Student: The target is a DUF5659 domain-containing protein from Paenibacillus: MFSENEFYYCYSMKLFKFLRMDRNISFICSGLHEKSMQKFWQFKRTEDLNKALLDFSQRHYESNKQ

The starting binder is a nanobody: QVQLVESGGGLVQPGGSLRLSCAASGFTINSYNMGWFRQDPGKEREFVAALLKGSDTAAYADSVKGRFTISRDNAKNTLYLQMNNPKPEDTAVYYCARARPGLVTVNPDDYDYWGQGTQVTVSS

The two are predicted to dock like this:
């Protein structure tokens, strides 16, 4: 049985660009959600990804506070 | 049924230390992203620290980085905040919270279960 914690699905272009451009994290594959047609990118959930996700959240949270 | 209960607050002197505890019931603490937040009266809750499920990956507000440490004890189903070298500006009510499933976040709006808080007062 696979663990539901193995993968992270990114639906945000802003977040994708951050992960790929700023943190140089590669995705496994990409696709379109059949109902919404939203593009997504599949990442393996690694410590590097987890840290990047936290950094992204913190950066935008602190920016919105000024 | 989900419940978070903070304890360990109180009066502490600058340069001392204090450890806050957050006892979780109704869920397994290591299965959710968890956070510590704090609040002054009349203000919004402010991010302090976050700890990701199933890992040691954590984030800290710049104001507490290097002084506070978030951790968990899975056997006790308890989240901790170790507060070293506290400053008067750290005076606040501290809250433990659980993020909505799947969210990796420091934004308090993305946390859906909260404790009632514990007061920390750092003497000037």
């Amino acid at each position: 049985m696979f663990s539901e914690n193995e993968f992270y699905y990114c639906y945000s272009m802003k977040l994708f660009k951050f992960l790929r451009m700023d943190r140089n994290i590669s995705f496994i594959c990409s696709g379109l959600h059949e109902k919404s047609m939203q593009k997504f990118w599949q990442f393996k959930r690694t410590e590097d990804l987890n840290k990047a996700l936290l950094d992204f959240s913190q950066r935008h949270y602190e920016s919105n506070k000024q | 049924q989900v419940q978070l209960v903070e304890s360990g607050g109180g009066l502490v002197q600058p340069g001392g230390s204090l450890r806050l505890s957050c006892a979780a019931s109704g869920f397994t603490i290591n299965s959710y992203n968890m956070g510590w937040f704090r609040q002054d009266p009349g203000k919004e809750r402010e991010f302090v620290a976050a700890l990701l499920k199933g890992s040691d990956t954590a984030a800290y507000a710049d104001s507490v980085k290097g002084r506070f440490t978030i951790s968990r004890d899975n056997a006790k189903n308890t989240l901790y905040l170790q507060m070293n070298n506290p400053k008067p500006e750290d005076t606040a009510v501290y809250y433990c919270a659980r993020a909505r499933p799947g969210l990796v976040t420091v934004n308090p709006d993305d946390y859906d279960y909260w404790g009632q808080g514990t007061q920390v007062t750092v003497s000037s």

Where do they meet?

Tutor: Mainly along a helical stretch of the target, from E47 to Y61, which the binder contacts through CDR2, CDR3 and several framework residues. Numbering runs sequentially along each chain, without an antibody scheme. All structures and binding changes here are computer predictions, not lab measurements.

Student: In CDR3, V106 rests against target S57, Q58 and Y61, with a backbone hydrogen bond to S57. How does V106->P bind compared with the start?

Tutor: More weakly, by prediction, and no reliable pose emerges. Proline lacks a backbone NH and restricts the loop, either of which could disturb the fit at S57. The start remains the working design.

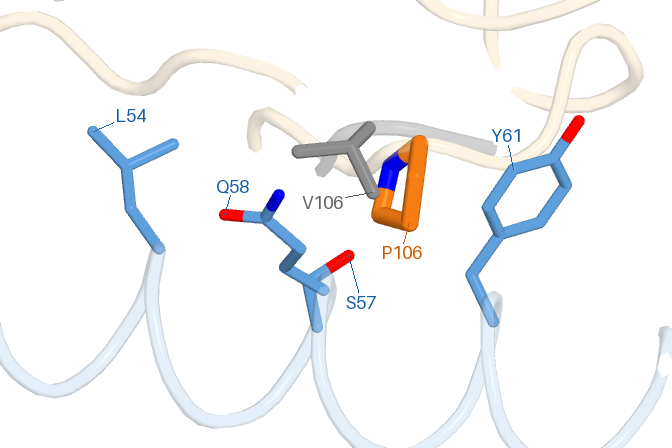
V106->P is laid onto the earlier pose, with the old side chain gray, the new one orange, and target L54, S57, Q58 and Y61 blue. Throughout, dashed lines are the polar contacts of just the one model drawn; the description keeps to bonds found in a majority of the models.

Student: Binder V104 touches target L53 and L54. Would V104->L outcompete the working design?

Tutor: No, it is expected to lose. Its placement is uncertain, so I can only suggest that leucine's longer, forked side chain fits this hydrophobic patch awkwardly.

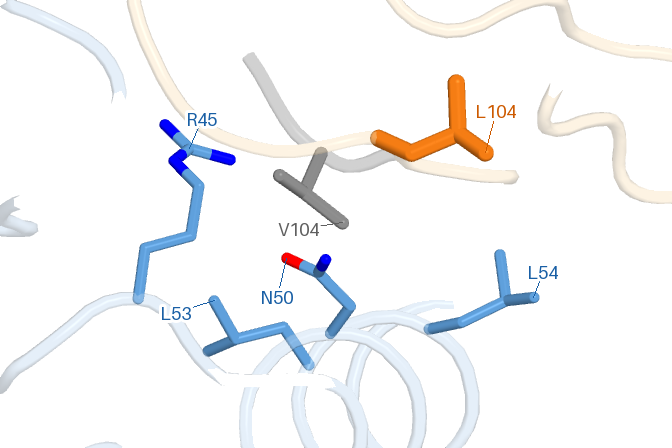
V104->L is shown with target R45, N50, L53 and L54.

Student: Back to the valine against target S57, Q58 and Y61. Verdict on V106->H?

Tutor: Detrimental in the prediction, with no dependable pose. A bulky polar ring may be hard to fit where a compact valine meets the helix.

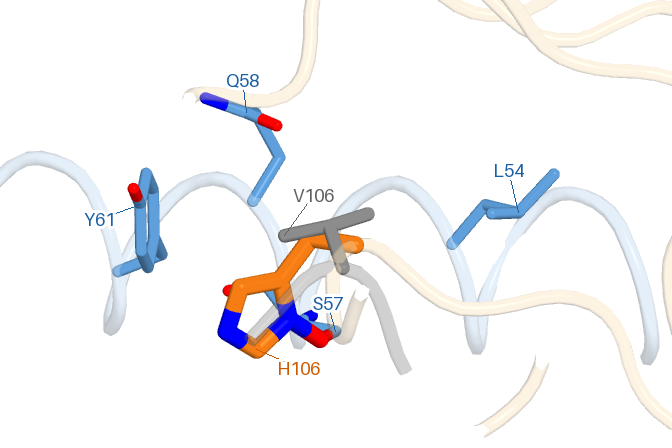
V106->H is shown with target L54, S57, Q58 and Y61.

Student: G102 in CDR3 has no consistent target contact. How would binding shift with G102->L?

Tutor: It is predicted to strengthen. Leucine reaches target N5, and binder F47 gains a backbone hydrogen bond to target Y61. The side chain probably adds packing surface and may steady the loop. This becomes the working design.

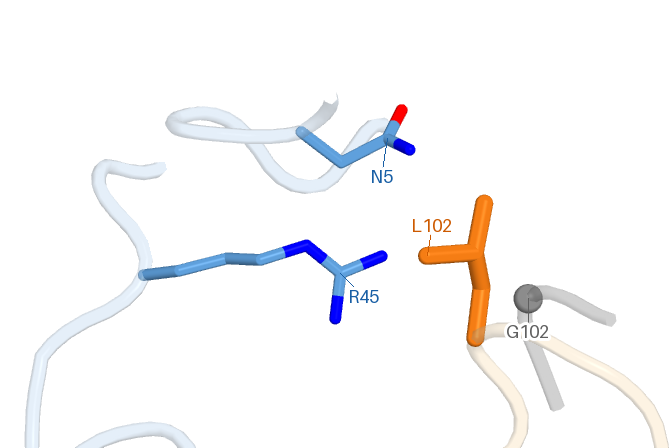
G102->L is shown with target N5 and R45.

Student: L52 in CDR2 lies against target N50 and L54. How does L52->F compare?

Tutor: Its modelled binding is far weaker, and it has no trustworthy pose. Phenylalanine is still hydrophobic, so its larger, rigid ring is the likely difficulty.

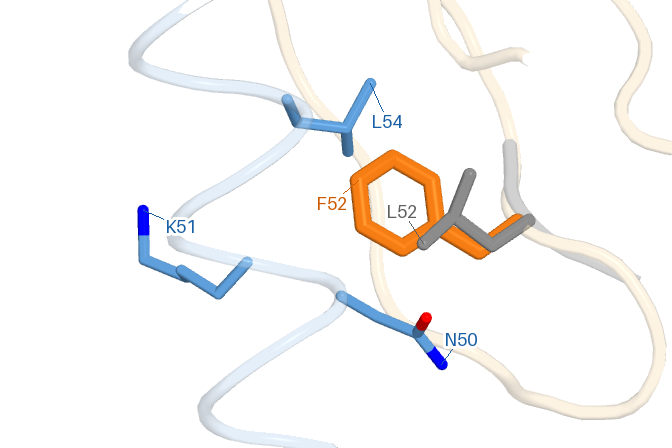
L52->F is laid onto the earlier pose beside target N50, K51 and L54.

Student: N33 in CDR1 makes no lasting contact with the target. Would N33->V outcompete the working design?

Tutor: Yes, by a wide predicted margin, and it is carried forward. Valine makes no lasting contact either, but elsewhere binder E46 gains a salt bridge to target K65, binder S55 a hydrogen bond to target E47, and binder L102 a backbone hydrogen bond to target R45. The effect seems indirect, perhaps through better support of the binding loops.

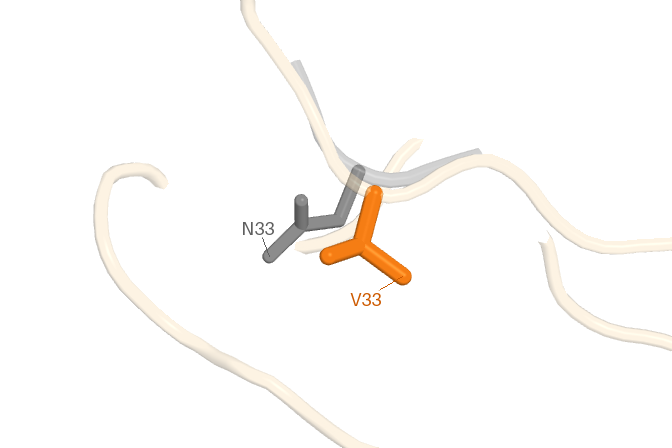
N33->V is shown with no target residue near enough to draw.

Student: Binder V106 still sits against target S57, Q58 and Y61. Verdict on V106->T?

Tutor: Strongly detrimental, as computed. Threonine keeps the backbone bond and adds hydrogen bonds to S57 and Q58, but stops packing against Y61. Those polar contacts apparently cannot replace valine's nonpolar fit against the ring.

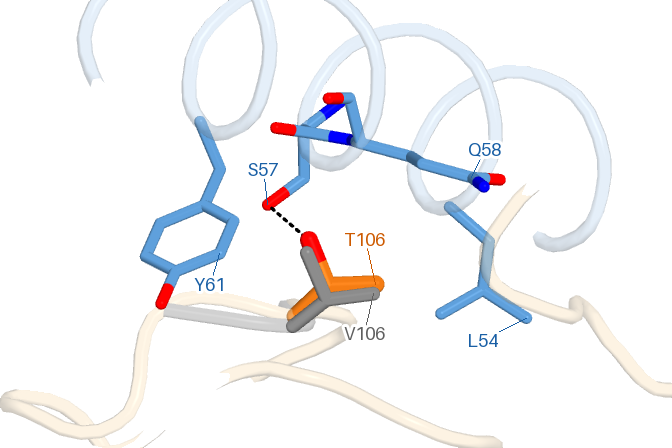
V106->T is shown with target L54, S57, Q58 and Y61.

Student: K53 in CDR2 only grazes target N5. How would binding shift with K53->R?

Tutor: No real shift is predicted, so lysine stays. Arginine lies near target R45, another positive charge, and seems to offer nothing extra.

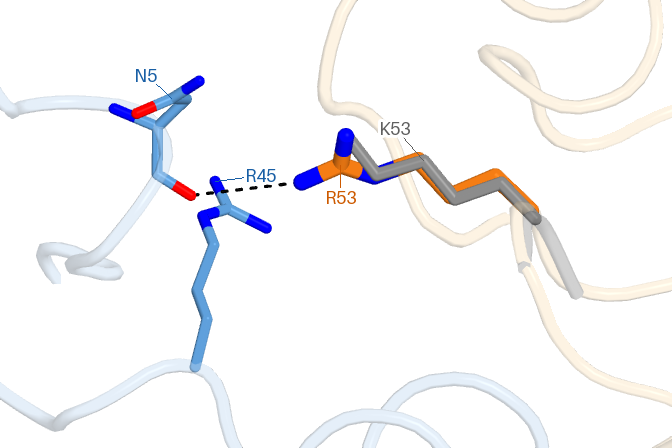
K53->R is shown with target N5 and R45.

Student: How does V106->I compare, replacing the valine that contacts target S57, Q58 and Y61?

Tutor: It is predicted to bind far more weakly. Isoleucine keeps those contacts and reaches target L54, but binder E46 loses its salt bridge and binder F47 its hold on Y61. One extra carbon may be enough to push the framework away.

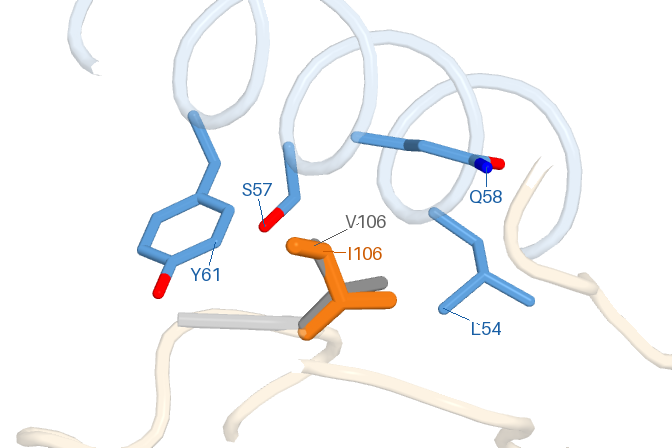
V106->I is shown with target L54, S57, Q58 and Y61.

Student: T105 in CDR3 hydrogen-bonds to target S57. Would T105->Y outcompete the working design?

Tutor: No, it is expected to lose heavily. There is no reliable pose to inspect, but the large ring may crowd the helix.

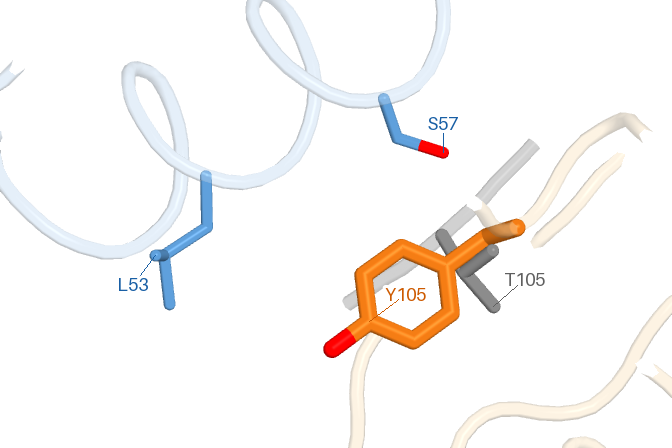
T105->Y is shown with target L53 and S57.

Student: N107 in CDR3 leans on target Y61. Verdict on N107->D?

Tutor: Neutral in the prediction, so asparagine stays. The similarly shaped aspartate also leans on Y61, suggesting that this contact tolerates a negative charge.

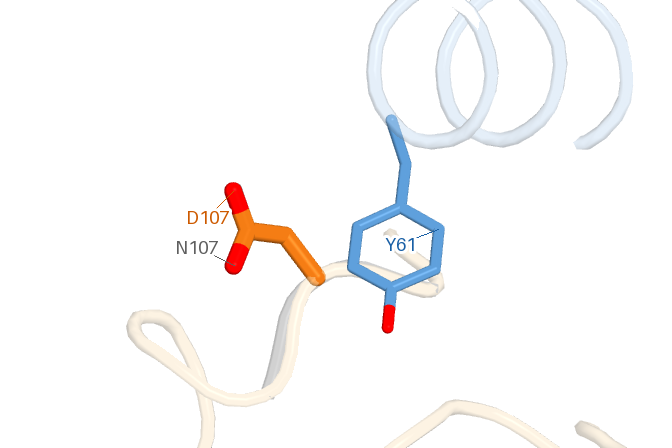
N107->D is shown with target Y61.

Student: A59 in CDR2 touches target L54. How would binding shift with A59->D?

Tutor: It is predicted to weaken sharply. Aspartate still touches L54, forms a salt bridge with target K51 and hydrogen-bonds to the backbone of target D55, but sits near D55's negative charge. Binder E46 also loses its salt bridge. Repulsion and the cost of placing a charge against leucine probably outweigh the gains.

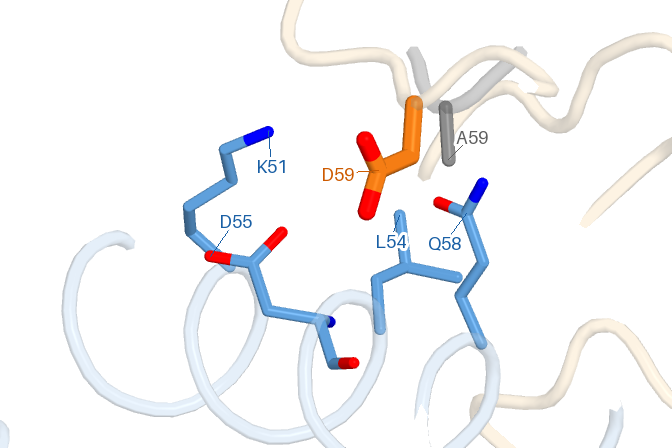
A59->D is shown with target K51, L54, D55 and Q58.

Student: Binder L102 now contacts target E4 and N5, with a backbone bond to target R45. How does L102->I compare?

Tutor: Its computed binding is weaker. The backbone bond survives, but the packing against E4 and N5 disappears. Branching nearer the backbone probably leaves isoleucine less able to reach them.

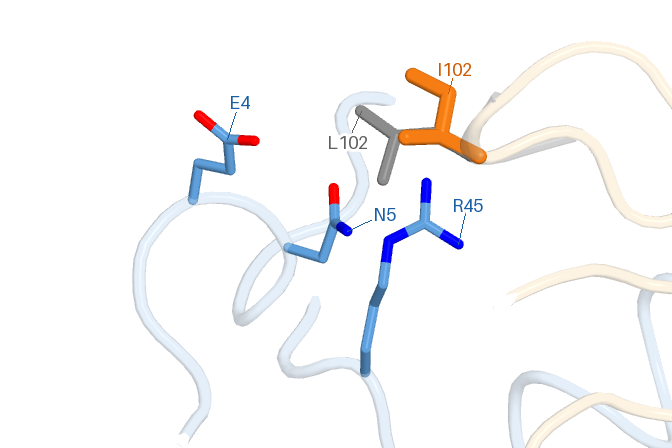
L102->I is shown with target E4, N5 and R45.

Student: Binder L52 rests on target N50 and L54. Would L52->D outcompete the working design?

Tutor: No, it falls far behind in the prediction and finds no convincing pose. A short, charged side chain presumably cannot cover L54 as leucine does.

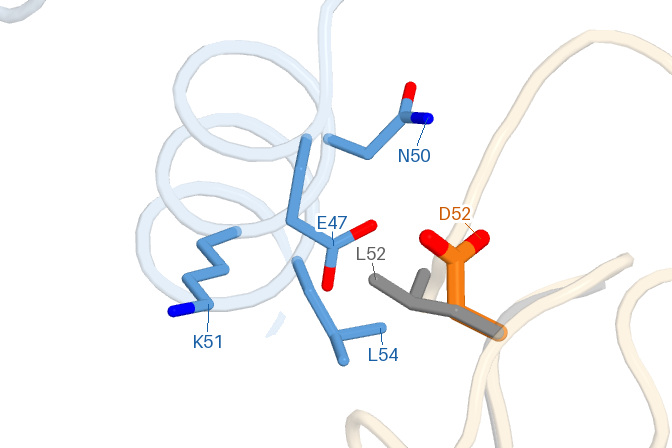
L52->D is laid onto the earlier pose beside target E47, N50, K51 and L54.

Student: T57 in CDR2 hydrogen-bonds to target E47 and touches target K51. Verdict on T57->Y?

Tutor: Beneficial, as modelled, and it joins the working design. Tyrosine gives up the E47 bond, lies along target K51, L54 and D55, and hydrogen-bonds to D55. Binder L52 now reaches K51 too. The ring probably helps by covering more of the helix while its hydroxyl finds a polar partner.

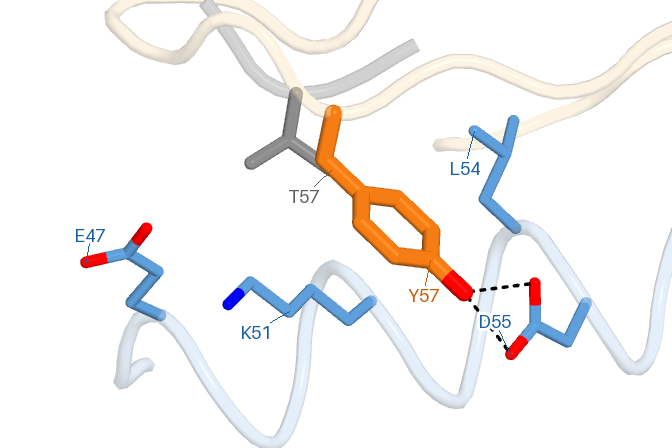
T57->Y is shown with target E47, K51, L54 and D55.

Student: Binder V104 now touches target N50, L53 and L54. How would binding shift with V104->Q?

Tutor: It is expected to hold level, so valine stays. Glutamine touches the same residues. Length alone therefore seems not to explain leucine's result, although that replacement belongs to an earlier working design.

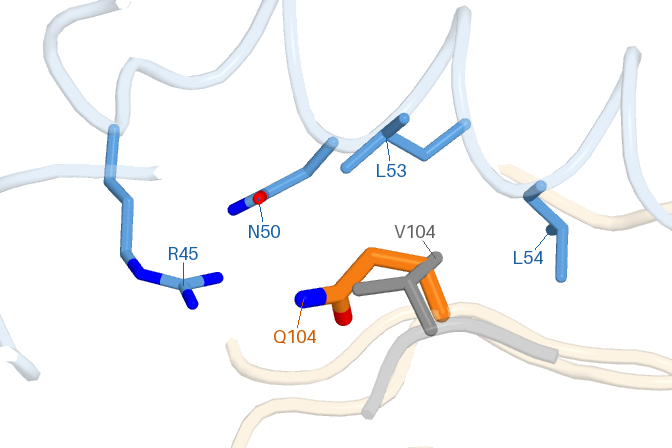
V104->Q is shown with target R45, N50, L53 and L54.

Student: How does T105->A compare, given that this threonine hydrogen-bonds to target S57?

Tutor: Its predicted binding is about the same, and it is not adopted. Alanine only brushes target L54 and S57. Binder D62 gains hydrogen bonds to target Q58 and E62, while binder N107 and P108 leave target Y61, so gains and losses may balance.

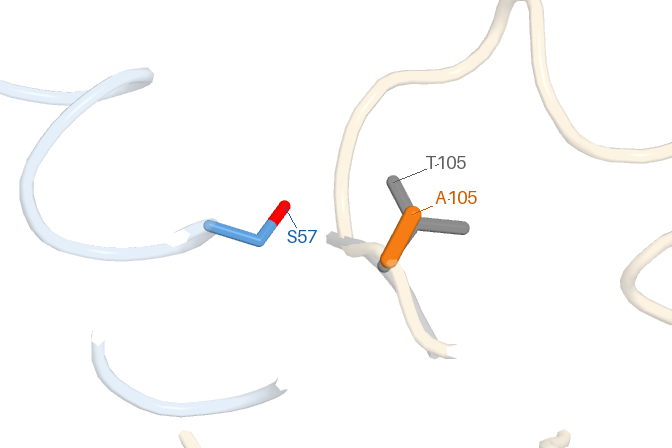
T105->A is shown with target S57.

Student: Would T105->V, replacing that same partner of target S57, outcompete the working design?

Tutor: Plausibly not; the predictions look evenly matched, and threonine stays. Valine also just brushes target L54 and S57, with similar adjustments elsewhere. The hydrogen bond seems dispensable when the side chain remains small.

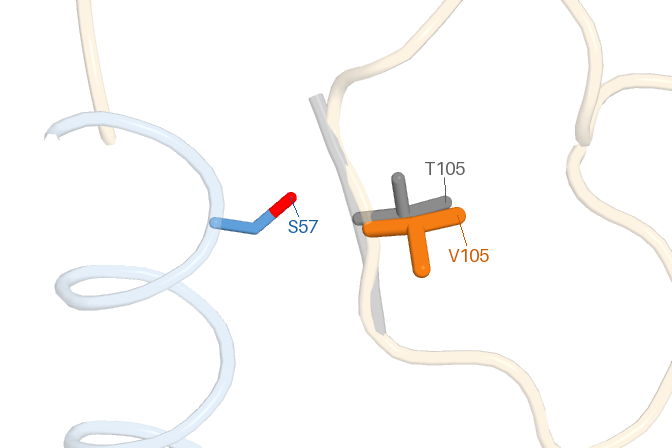
T105->V is shown with target S57.

Student: A50 in CDR2 makes only light contact with target L54. Verdict on A50->E?

Tutor: Strongly detrimental in the prediction, so alanine stays. With no dependable pose, the new contacts are unknown, but a longer, charged side chain probably fits poorly beside the nonpolar L54.

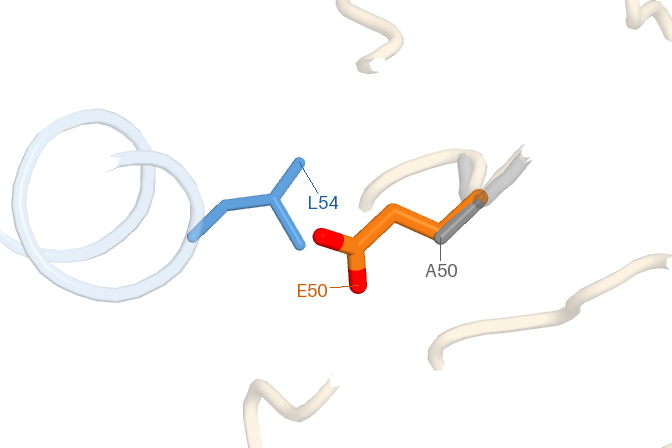
A50->E is laid onto the earlier pose beside target L54.

Student: Which design comes out best overall?

Tutor: The one carrying N33->V + T57->Y + G102->L. It is predicted to bind far better than the start, and its interface is modelled with confidence: QVQLVESGGGLVQPGGSLRLSCAASGFTINSYVMGWFRQDPGKEREFVAALLKGSDYAAYADSVKGRFTISRDNAKNTLYLQMNNPKPEDTAVYYCARARPLLVTVNPDDYDYWGQGTQVTVSS

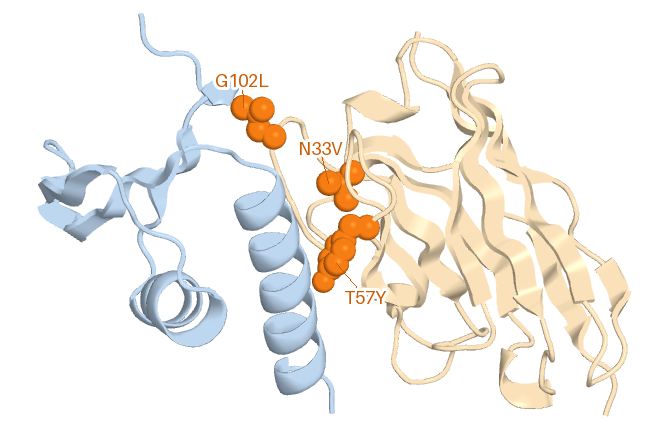
The whole final complex shows the target in pale blue, the binder in pale orange, and side chains that differ from the start as orange spheres.

Student: What does this target want from a binder?

Tutor: The predictions favor closely fitted packing along its helix. Binder L52, Y57, A59 and V104 surround target L54, while binder F47, V106, N107 and P108 gather around target Y61.

On the binder, they favor valine at 106, where even similar side chains lose, leucine at 52, and a small, uncharged alanine at both 50 and 59. Tyrosine at 57 extends coverage of the helix, leucine at 102 reaches target E4 and N5, and valine at 33 seems to help indirectly. There is some freedom elsewhere: 105 accepts small side chains, 104 glutamine, 107 aspartate and 53 arginine.

They disfavor rings at 52, 105 and 106, leucine at 104, isoleucine at 102, and acidic side chains at 50, 52 or 59. Above all, they argue against adding a hydrogen bond or salt bridge at the expense of the nonpolar fit around target L54 and Y61.